# Nanobody variants against an ArsR family regulator

The target, an ArsR family transcriptional regulator from Hyphomicrobiales: MSSLTEDFAKDRRLVILRLLSEVPATNYSLSASMLTKAVSRMRHAVYDDTIAADIVMLEQHGLVRREEEPHNGKTLVFATLTRLGLDVANGRPHPIVDQPSPKF

The starting nanobody (VHH): EVQLLESGGGEVQPGGSLRLSCAASGFTLSDYSISWYRQAPGKQREWVSIINPELPDGYAESVKGRFTISRDNAKNTLYLQMSSLRAEDTAVYYCARGGRRASGMLEERLKYWGQGTLVTVKP

Backbone model:
Amino acid sequence: MSSLTEDFAKDRRLVILRLLSEVPATNYSLSASMLTKAVSRMRHAVYDDTIAADIVMLEQHGLVRREEEPHNGKTLVFATLTRLGLDVANGRPHPIVDQPSPKF
Amino acid sequence: EVQLLESGGGEVQPGGSLRLSCAASGFTLSDYSISWYRQAPGKQREWVSIINPELPDGYAESVKGRFTISRDNAKNTLYLQMSSLRAEDTAVYYCARGGRRASGMLEERLKYWGQGTLVTVKP
Repeated sequence: MSSLTEDFAKDRRLVILRLLSEVPATNYSLSASMLTKAVSRMRHAVYDDTIAADIVMLEQHGLVRREEEPHNGKTLVFATLTRLGLDVANGRPHPIVDQPSPKF
Repeated sequence: EVQLLESGGGEVQPGGSLRLSCAASGFTLSDYSISWYRQAPGKQREWVSIINPELPDGYAESVKGRFTISRDNAKNTLYLQMSSLRAEDTAVYYCARGGRRASGMLEERLKYWGQGTLVTVKP
């Protein structure tokens, strides 16, 4: 596996966890479309498919919970931070997430 | 039926303290994220604080260090302890719950609101 591609994906997953950690007002939860928009403002060439795959990977490792909600005839996907996900956002090492500097 | 009833509002002097209550019925309060919002005359409703089932409570920057959210599970009641009150804290205060147990809640997705309780901080 390309270490550059893997490094980029690990960084993107850290950004996702940190975005979730910044929104206690929504119980640390954002829709996949909101995450795509927020990450795109911070990084280049990020689309819904990329973020959807990241949410699945994060859920498989217990860092978020993934939920679906019907809305206007379509399905919205939400990611909600778990306790482990919050710890990783704040600096706990994890194999699929870039290791951040301590958050102030 | 899900109901939220605020109480404890009133008039206080600047620097004073007040405790708001939000009595919940029709659901177990500890299973949900519950928020306090406030609305001053002529202003948009603004988020104040949230209590979460698993993750840390949240506070708006304007109230951090002055307000504390808590709950009493035996009474199924949410509280907002307000201290060091200022003129800009004058507002009608509401508690609110979303329609889903564990999902995050944007303001437009909150389905259940109380009637509000007025807090007036005298000039």

The site centred on a target loop running from Pro24 to Tyr28, where binder Ser33, Ile50 and Ala102 surrounded target Asn27. The binder's CDR2 placed Leu55 against target Tyr28, Leu81, Arg83 and Leu86, while CDR3 reached an acidic strand bearing Glu67 and Glu69. Numbering is sequential along each chain and follows no antibody scheme.

All structures and binding outcomes here were computed, and none was measured. Each mutant was built on and compared with the template, meaning the best design up to that point.

## CDR contacts with the central loop and acidic strand

Ser35Glu + Ser103Asn + Leu106Tyr was predicted to be severely damaging. In the template, Ser103 donated a hydrogen bond to target Glu67, Leu106 grazed target Thr26, and Ser35 had no consistent partner. The mutant could not be placed reliably on the target. All three side chains grew, so crowding was plausible, but the fault could not be assigned.

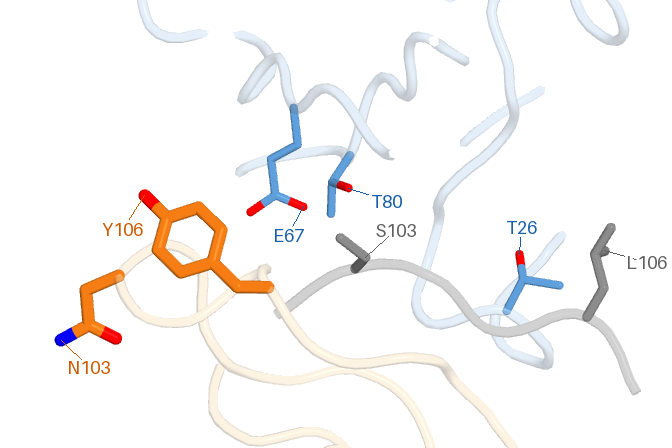
Ser103Asn and Leu106Tyr laid onto the template's pose near target Thr26, Glu67 and Thr80, with old side chains gray, new ones orange and target residues blue. Each close-up shows one of several predicted models, with close polar atoms joined by dashes; a bond that most other predictions lack is treated as absent in the text.

Ser33Gln alone came out as strongly damaging in the prediction. This CDR1 serine had sat against target Asn27 and hydrogen-bonded to it, whereas glutamine gave no dependable complex. Since glutamine can also form hydrogen bonds, its extra reach was the likelier problem.

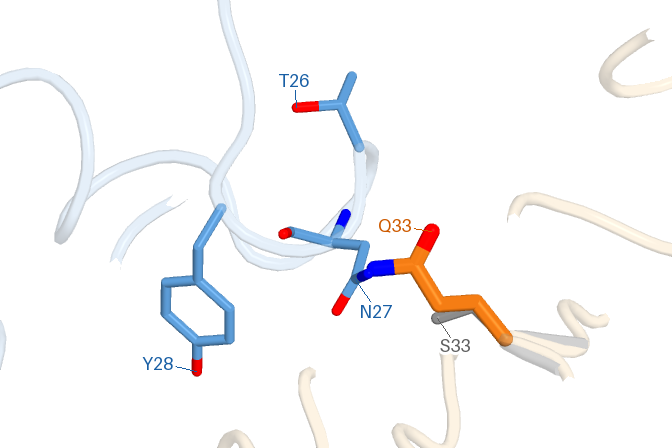
Ser33Gln overlaid on the template's pose beside target Thr26, Asn27 and Tyr28.

For Asn52Trp + Ser103Tyr + Gly104Val, the predicted effect was highly damaging. Binder Asn52 had lightly brushed target Pro24, Asn27 and Tyr28, Ser103 had bonded to target Glu67, and Gly104 had made no lasting contact. No credible binding mode emerged. The aromatic rings may have lacked room, or valine may have restricted the CDR3 backbone.

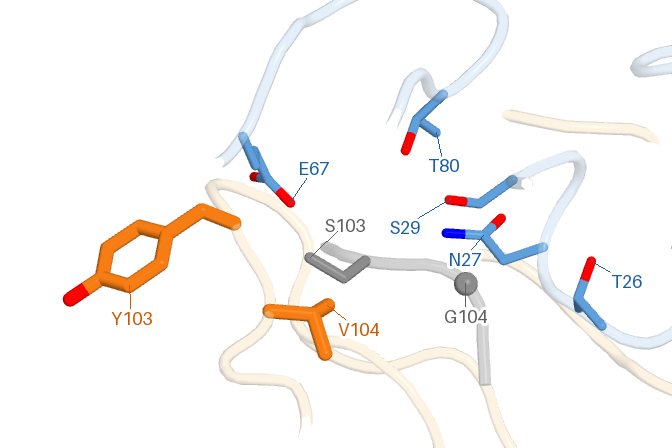
Ser103Tyr and Gly104Val on the template's pose, with target Thr26, Asn27, Ser29, Glu67 and Thr80.

Ser33Ala + Asn52Arg + Gly104Leu was modelled as very damaging. Alanine removed the hydroxyl that had bonded to target Asn27, arginine put a long, charged chain beside the same loop, and leucine replaced a flexible glycine. Without a trustworthy structure, these effects could not be separated.

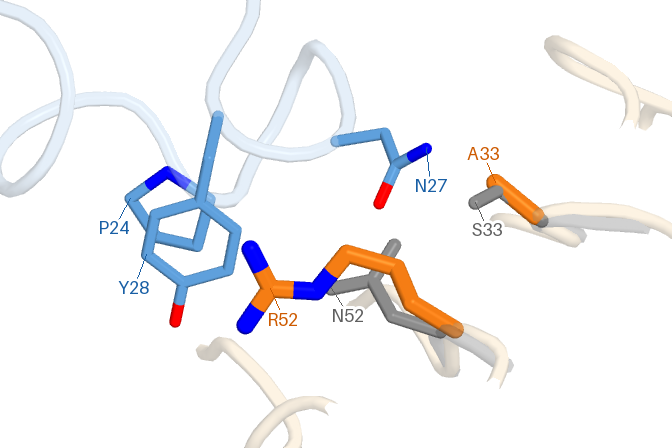
Asn52Arg and Ser33Ala superimposed on the template's pose near target Pro24, Asn27 and Tyr28.

Gly104Asn was predicted to be advantageous. Where glycine had offered no persistent contact, asparagine hydrogen-bonded to target Glu67 and Glu69 and rested against target Phe78. An amide can donate hydrogen bonds to carboxylates, which probably suited this acidic strand. The mutant became the template.

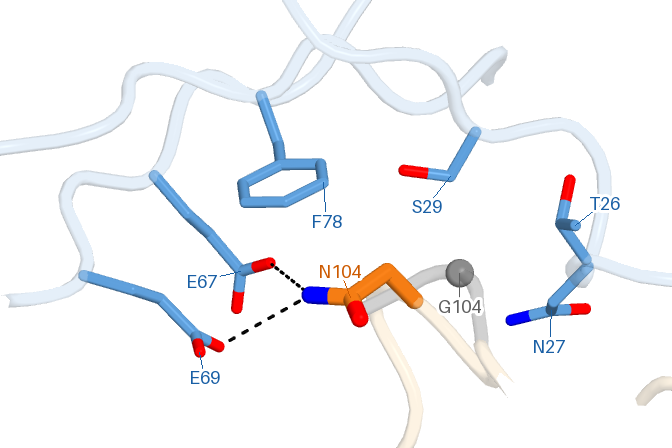
Gly104Asn among target Thr26, Asn27, Ser29, Glu67, Glu69 and Phe78.

## The hydrophobic patch and the strand around Glu69

The prediction for Leu55Tyr + Ala102Gly + Ser103Asp was severely damaging. Leu55 had nestled among target Tyr28, Leu81, Arg83 and Leu86, Ala102 had skimmed target Asn27, and Ser103 had bonded to target Glu67. The mutant's placement was unresolved. Aspartate might have been repelled by the glutamate, tyrosine might have overfilled the patch, and glycine might have loosened CDR3.

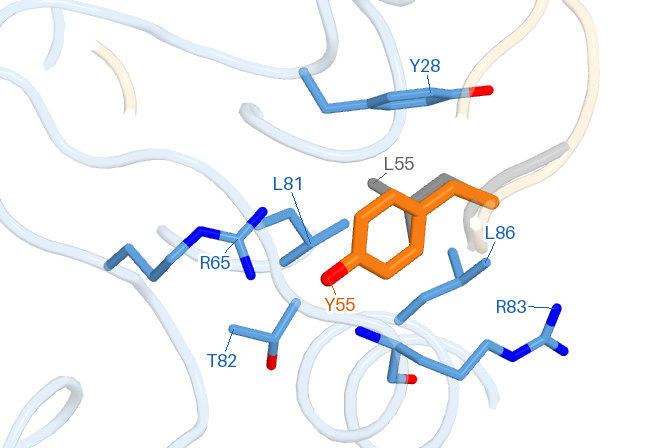
Leu55Tyr laid onto the template's pose among target Tyr28, Leu81, Arg83 and Leu86.

Leu55Ala + Ala102Leu + Arg109Ile was also computed to be heavily damaging. Alanine cut away most of the side chain covering the hydrophobic patch, leucine added bulk near target Asn27, and isoleucine could not replace the salt bridge from Arg109 to target Glu69. No reliable complex was available to show which mattered most.

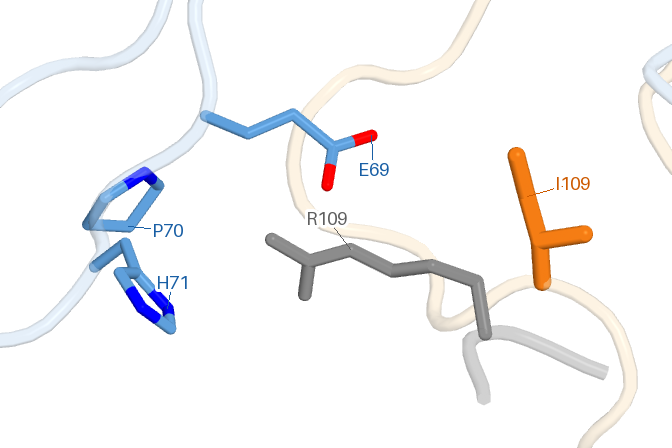
Arg109Ile on the template's pose, facing target Glu69, Pro70 and His71.

Modelling found Ile50Leu + Arg109Lys advantageous. Leu50 kept isoleucine's contact with target Asn27 but lost the one with Pro24. Lys109 exchanged the salt bridge to target Glu69 for a hydrogen bond to the backbone of target Pro70, preserving a positive charge near the acidic strand. These trades did not clearly explain the gain, and both mutations entered the template together.

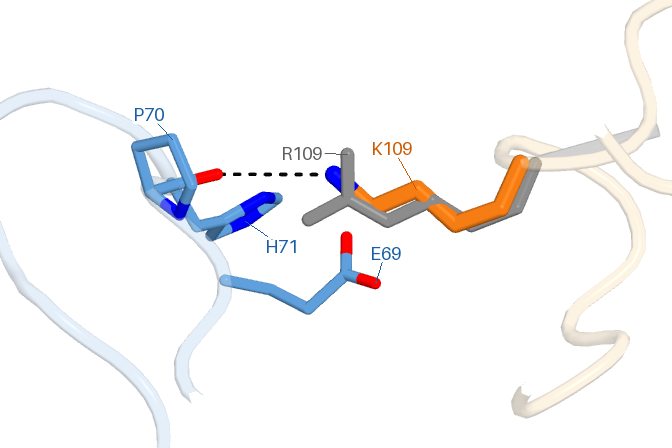
Arg109Lys beside target Glu69, Pro70 and His71.

## Around target Asn27

Leu50Ile + Ala102Tyr + Ser103Arg was predicted to be strongly damaging. The binder shifted, with Ile50 meeting target Pro24 and Ala25 instead of Asn27, and Tyr102 lying against target Thr26. Arg103 formed a salt bridge with target Glu69 and touched Phe78, but its backbone no longer bonded to target Asn27. Binder Asn104 also lost its hold on Glu69 and Phe78, so the new contacts apparently came at the expense of existing ones.

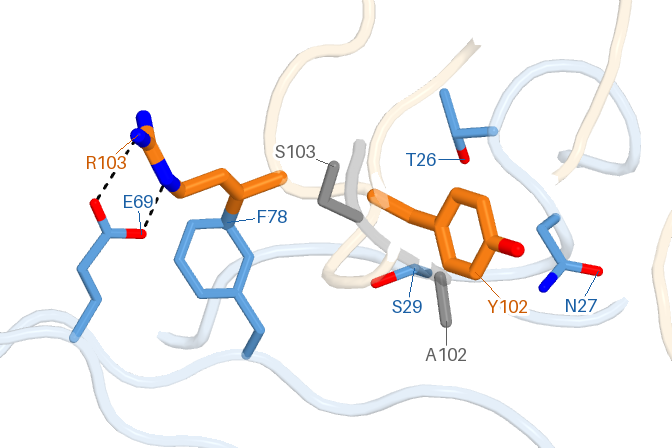
Ala102Tyr and Ser103Arg near target Thr26, Asn27, Glu69 and Phe78, with the old binder laid onto the new pose.

On its own, Asn52Arg was highly damaging in the model. In this template Asn52 hydrogen-bonded to target Asn27, and with arginine no convincing arrangement remained. The single change suggested that this position needed a compact polar group, consistent with the earlier mutants carrying tryptophan or arginine there.

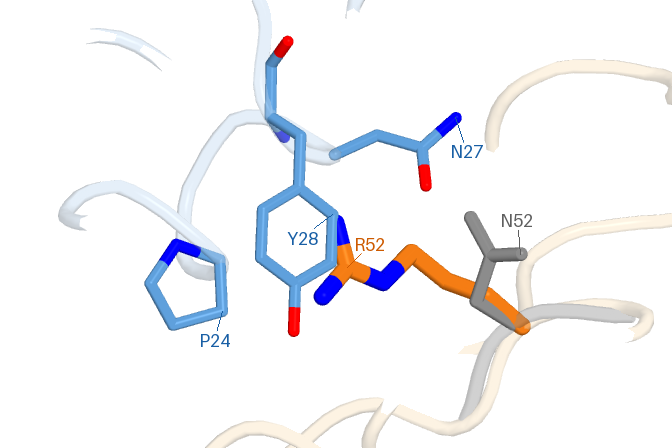
Asn52Arg overlaid on the template's pose by target Pro24, Asn27 and Tyr28.

Ser33Leu + Lys109Glu was predicted to be damaging, though less drastically. Leucine still touched target Asn27 but could not supply serine's hydrogen bond. Glu109 lost the bond to target Pro70 and found no stable partner, perhaps because target Glu69 repelled it. Backbone bonds from binder Ser103 to target Asn27 and from binder Met105 to target Thr26 also disappeared.

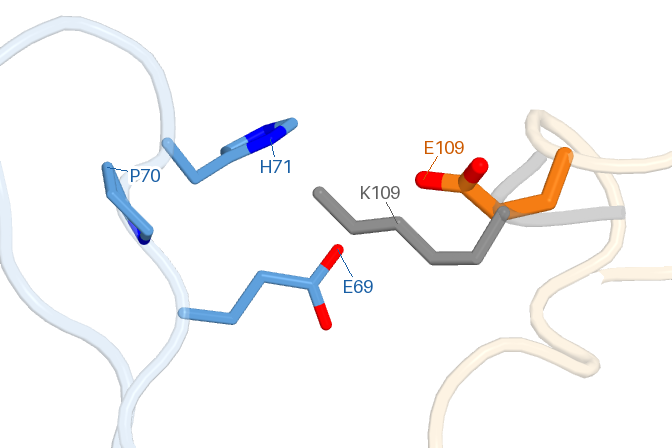
Lys109Glu with target Glu69, Pro70 and His71.

## CDR2 and CDR3 on either side of the loop

Pro56Ile + Asn104Gln was predicted to be tolerated, with essentially no net change. Pro56 had made a backbone hydrogen bond to target Tyr28 and touched Leu86; in a shifted pose, Ile56 leaned on target Tyr28 and Arg83. Gln104 lost asparagine's contacts with target Glu69 and Phe78, and binder Leu55 gave up much of its packing. New hydrogen bonds from binder Glu54 and Leu55 to target Arg83 may have compensated. The template was kept.

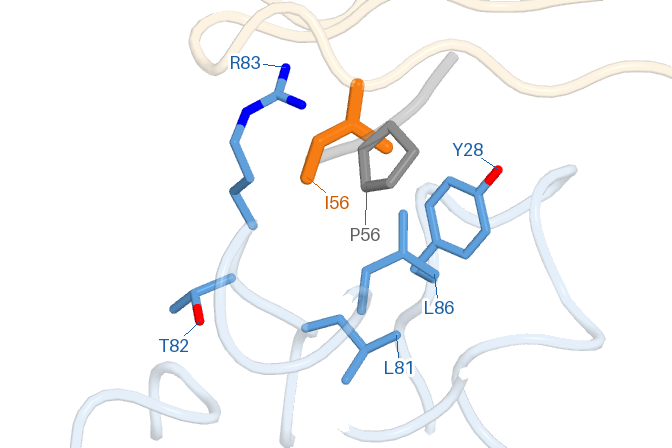
Pro56Ile near target Tyr28, Leu81, Arg83 and Leu86, with the old binder placed on the new pose.

With Ser33Leu + Asn104Ser, the computed effect was severely damaging. Leu33 again met target Asn27 without a hydrogen bond, and the shorter Ser104 engaged neither target Glu69 nor Phe78. Binder Arg101 gained contacts on the acidic strand, including a salt bridge to Glu69, while binder Ser103 and Met105 lost their backbone bonds to the central loop. The added charge pairing seemed a poor substitute.

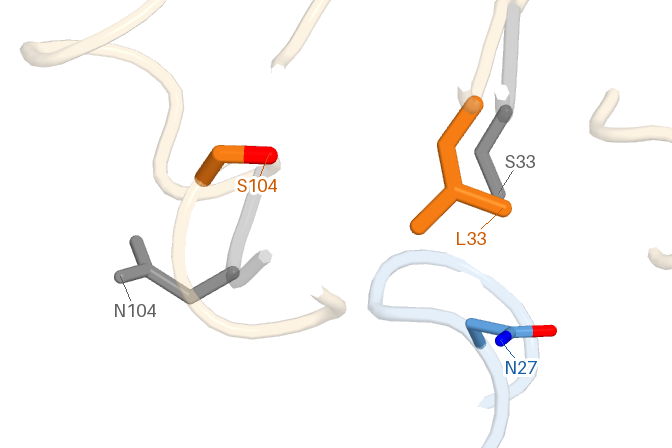
Asn104Ser and Ser33Leu with target Asn27, the old binder overlaid on the new pose.

Leu50Ile + Ala102Tyr was modelled as very damaging. Ile50 touched target Pro24 instead of Asn27, and Tyr102 pressed against target Arg65 and Thr82, whereas alanine had made only glancing contacts. Binder Asn52 and Met105 lost their hydrogen bonds to target Asn27 and Thr26, respectively. Because earlier templates had carried Ile50, the bulky tyrosine was the stronger suspect, although it was not tested alone.

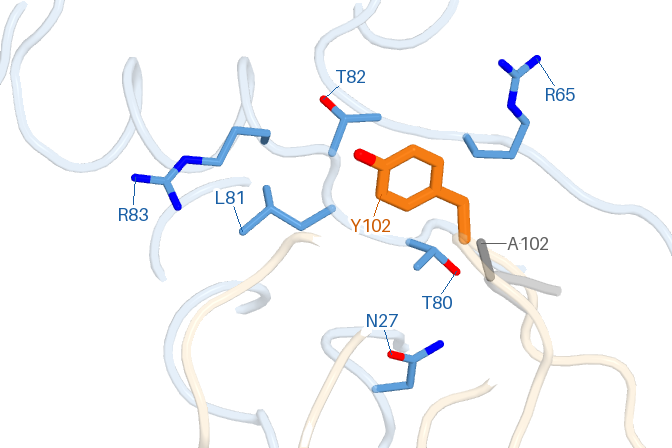
Ala102Tyr among target Asn27, Arg65, Thr80 and Thr82.

Prediction marked Asn52Leu + Leu55Gly + Arg100Gln as heavily damaging. The mutations removed, in order, the amide bonded to target Asn27, the side chain covering the hydrophobic patch, and the charge then paired with target Glu67. No well-defined complex resulted, and any of these losses could have contributed.

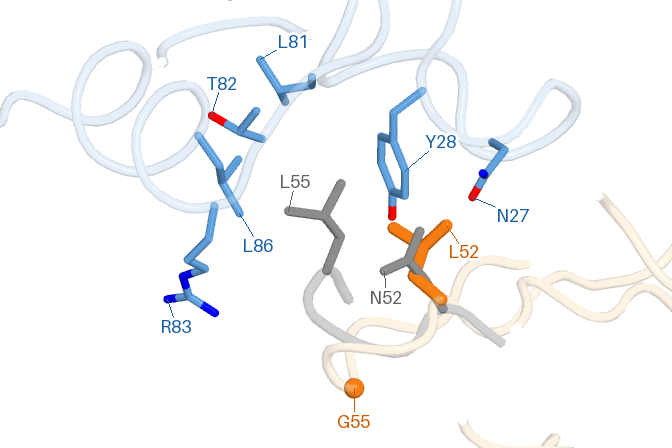
Leu55Gly and Asn52Leu on the template's pose, with target Asn27, Tyr28, Leu81, Arg83 and Leu86.

## The central loop and its neighbouring strands

Ser33Asn + Leu50Ile + Arg101Gln was predicted to be advantageous. Asn33 lay against target Asn27 without serine's hydrogen bond, Ile50 reached target Pro24 as well as Asn27, and Gln101 met target Arg65 where arginine had lacked a regular partner. Removing a positive charge near Arg65 may have helped, but no mutation was isolated.

The pose also shifted. The backbone bond to target Asn27 passed from binder Ser103 to Ala102, Ser103 gained a bond to target Ser29, and binder Glu54 settled against target Arg83. Binder Asn104 released target Glu69 and Phe78. All three mutations were carried into the template.

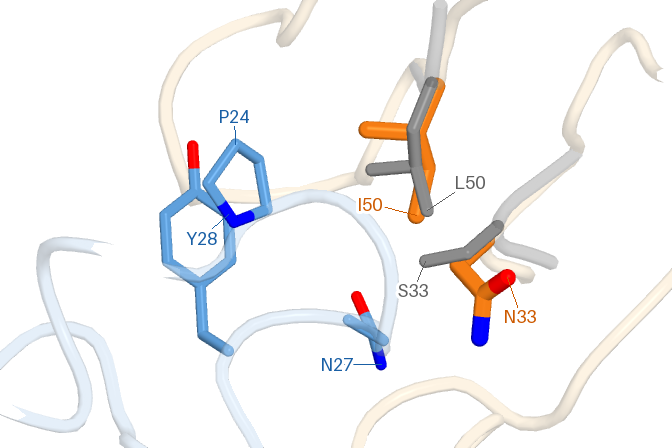
Leu50Ile and Ser33Asn beside target Pro24, Asn27 and Tyr28.

Ser103Ala proved strongly damaging in the prediction. Serine had hydrogen-bonded to target Ser29, bonded through its backbone to target Glu67 and contacted target Phe78. Alanine only brushed target Ser29, Glu67 and Thr80, while binder Asn104 lost its contacts with target Thr26 and binder Glu54 its packing against target Arg83. Since only a hydroxyl was removed, that group probably helped seat the surrounding loop.

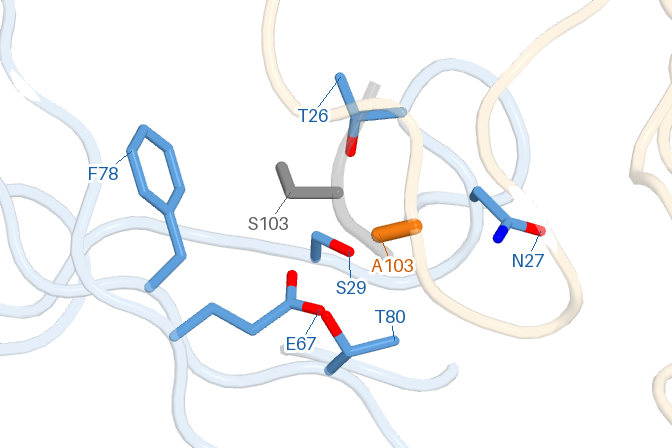
Ser103Ala with target Thr26, Asn27, Ser29, Glu67, Phe78 and Thr80.

## The whole interface

The best design carried Ser33Asn + Arg101Gln + Gly104Asn + Arg109Lys, with position 50 back at isoleucine, and was predicted to bind far better than the start.

Its sequence: EVQLLESGGGEVQPGGSLRLSCAASGFTLSDYNISWYRQAPGKQREWVSIINPELPDGYAESVKGRFTISRDNAKNTLYLQMSSLRAEDTAVYYCARGGRQASNMLEEKLKYWGQGTLVTVKP

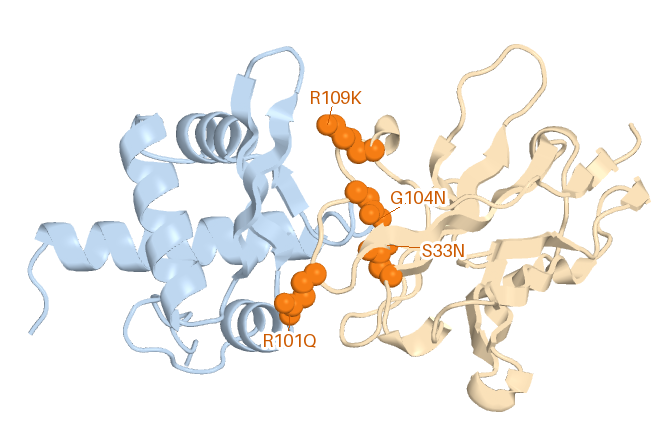
The final complex, with the target pale blue, the binder pale orange and side chains that differ from the start as orange spheres.

The predictions favored a binder that closely enclosed the target's central loop. Binder Asn33 and Ile50 rested against target Asn27, while Asn52 and the backbones of Arg100 and Ala102 hydrogen-bonded to it. Framework Trp47 covered target Pro24 and Ala25. Single mutations supported a short side chain at binder position 33, asparagine at 52 and 104, and serine at 103. In the final pose Asn104 engaged target Thr26, so its original partners were not essential.

On the flanks, the favored design set aliphatic Leu55 and Pro56 against the target patch around Tyr28 and Leu86, and hydrophobic Met105 and Leu106 around target Phe78. Neutral Gln101 lay beside target Arg65, and positive Lys109 bonded to the backbone of target Pro70. These preferences were less certain, resting on modelled contacts and combined mutations.

The predictions argued most directly against glutamine at binder position 33, arginine at 52 and loss of the hydroxyl at 103. More tentatively, they disfavored bulk at 102, replacement of Leu55 and negative charge facing the acidic strand. Overall they favored compact side chains that preserved the hydrogen bonds around target Thr26, Asn27 and Ser29 over new salt bridges gained at their expense.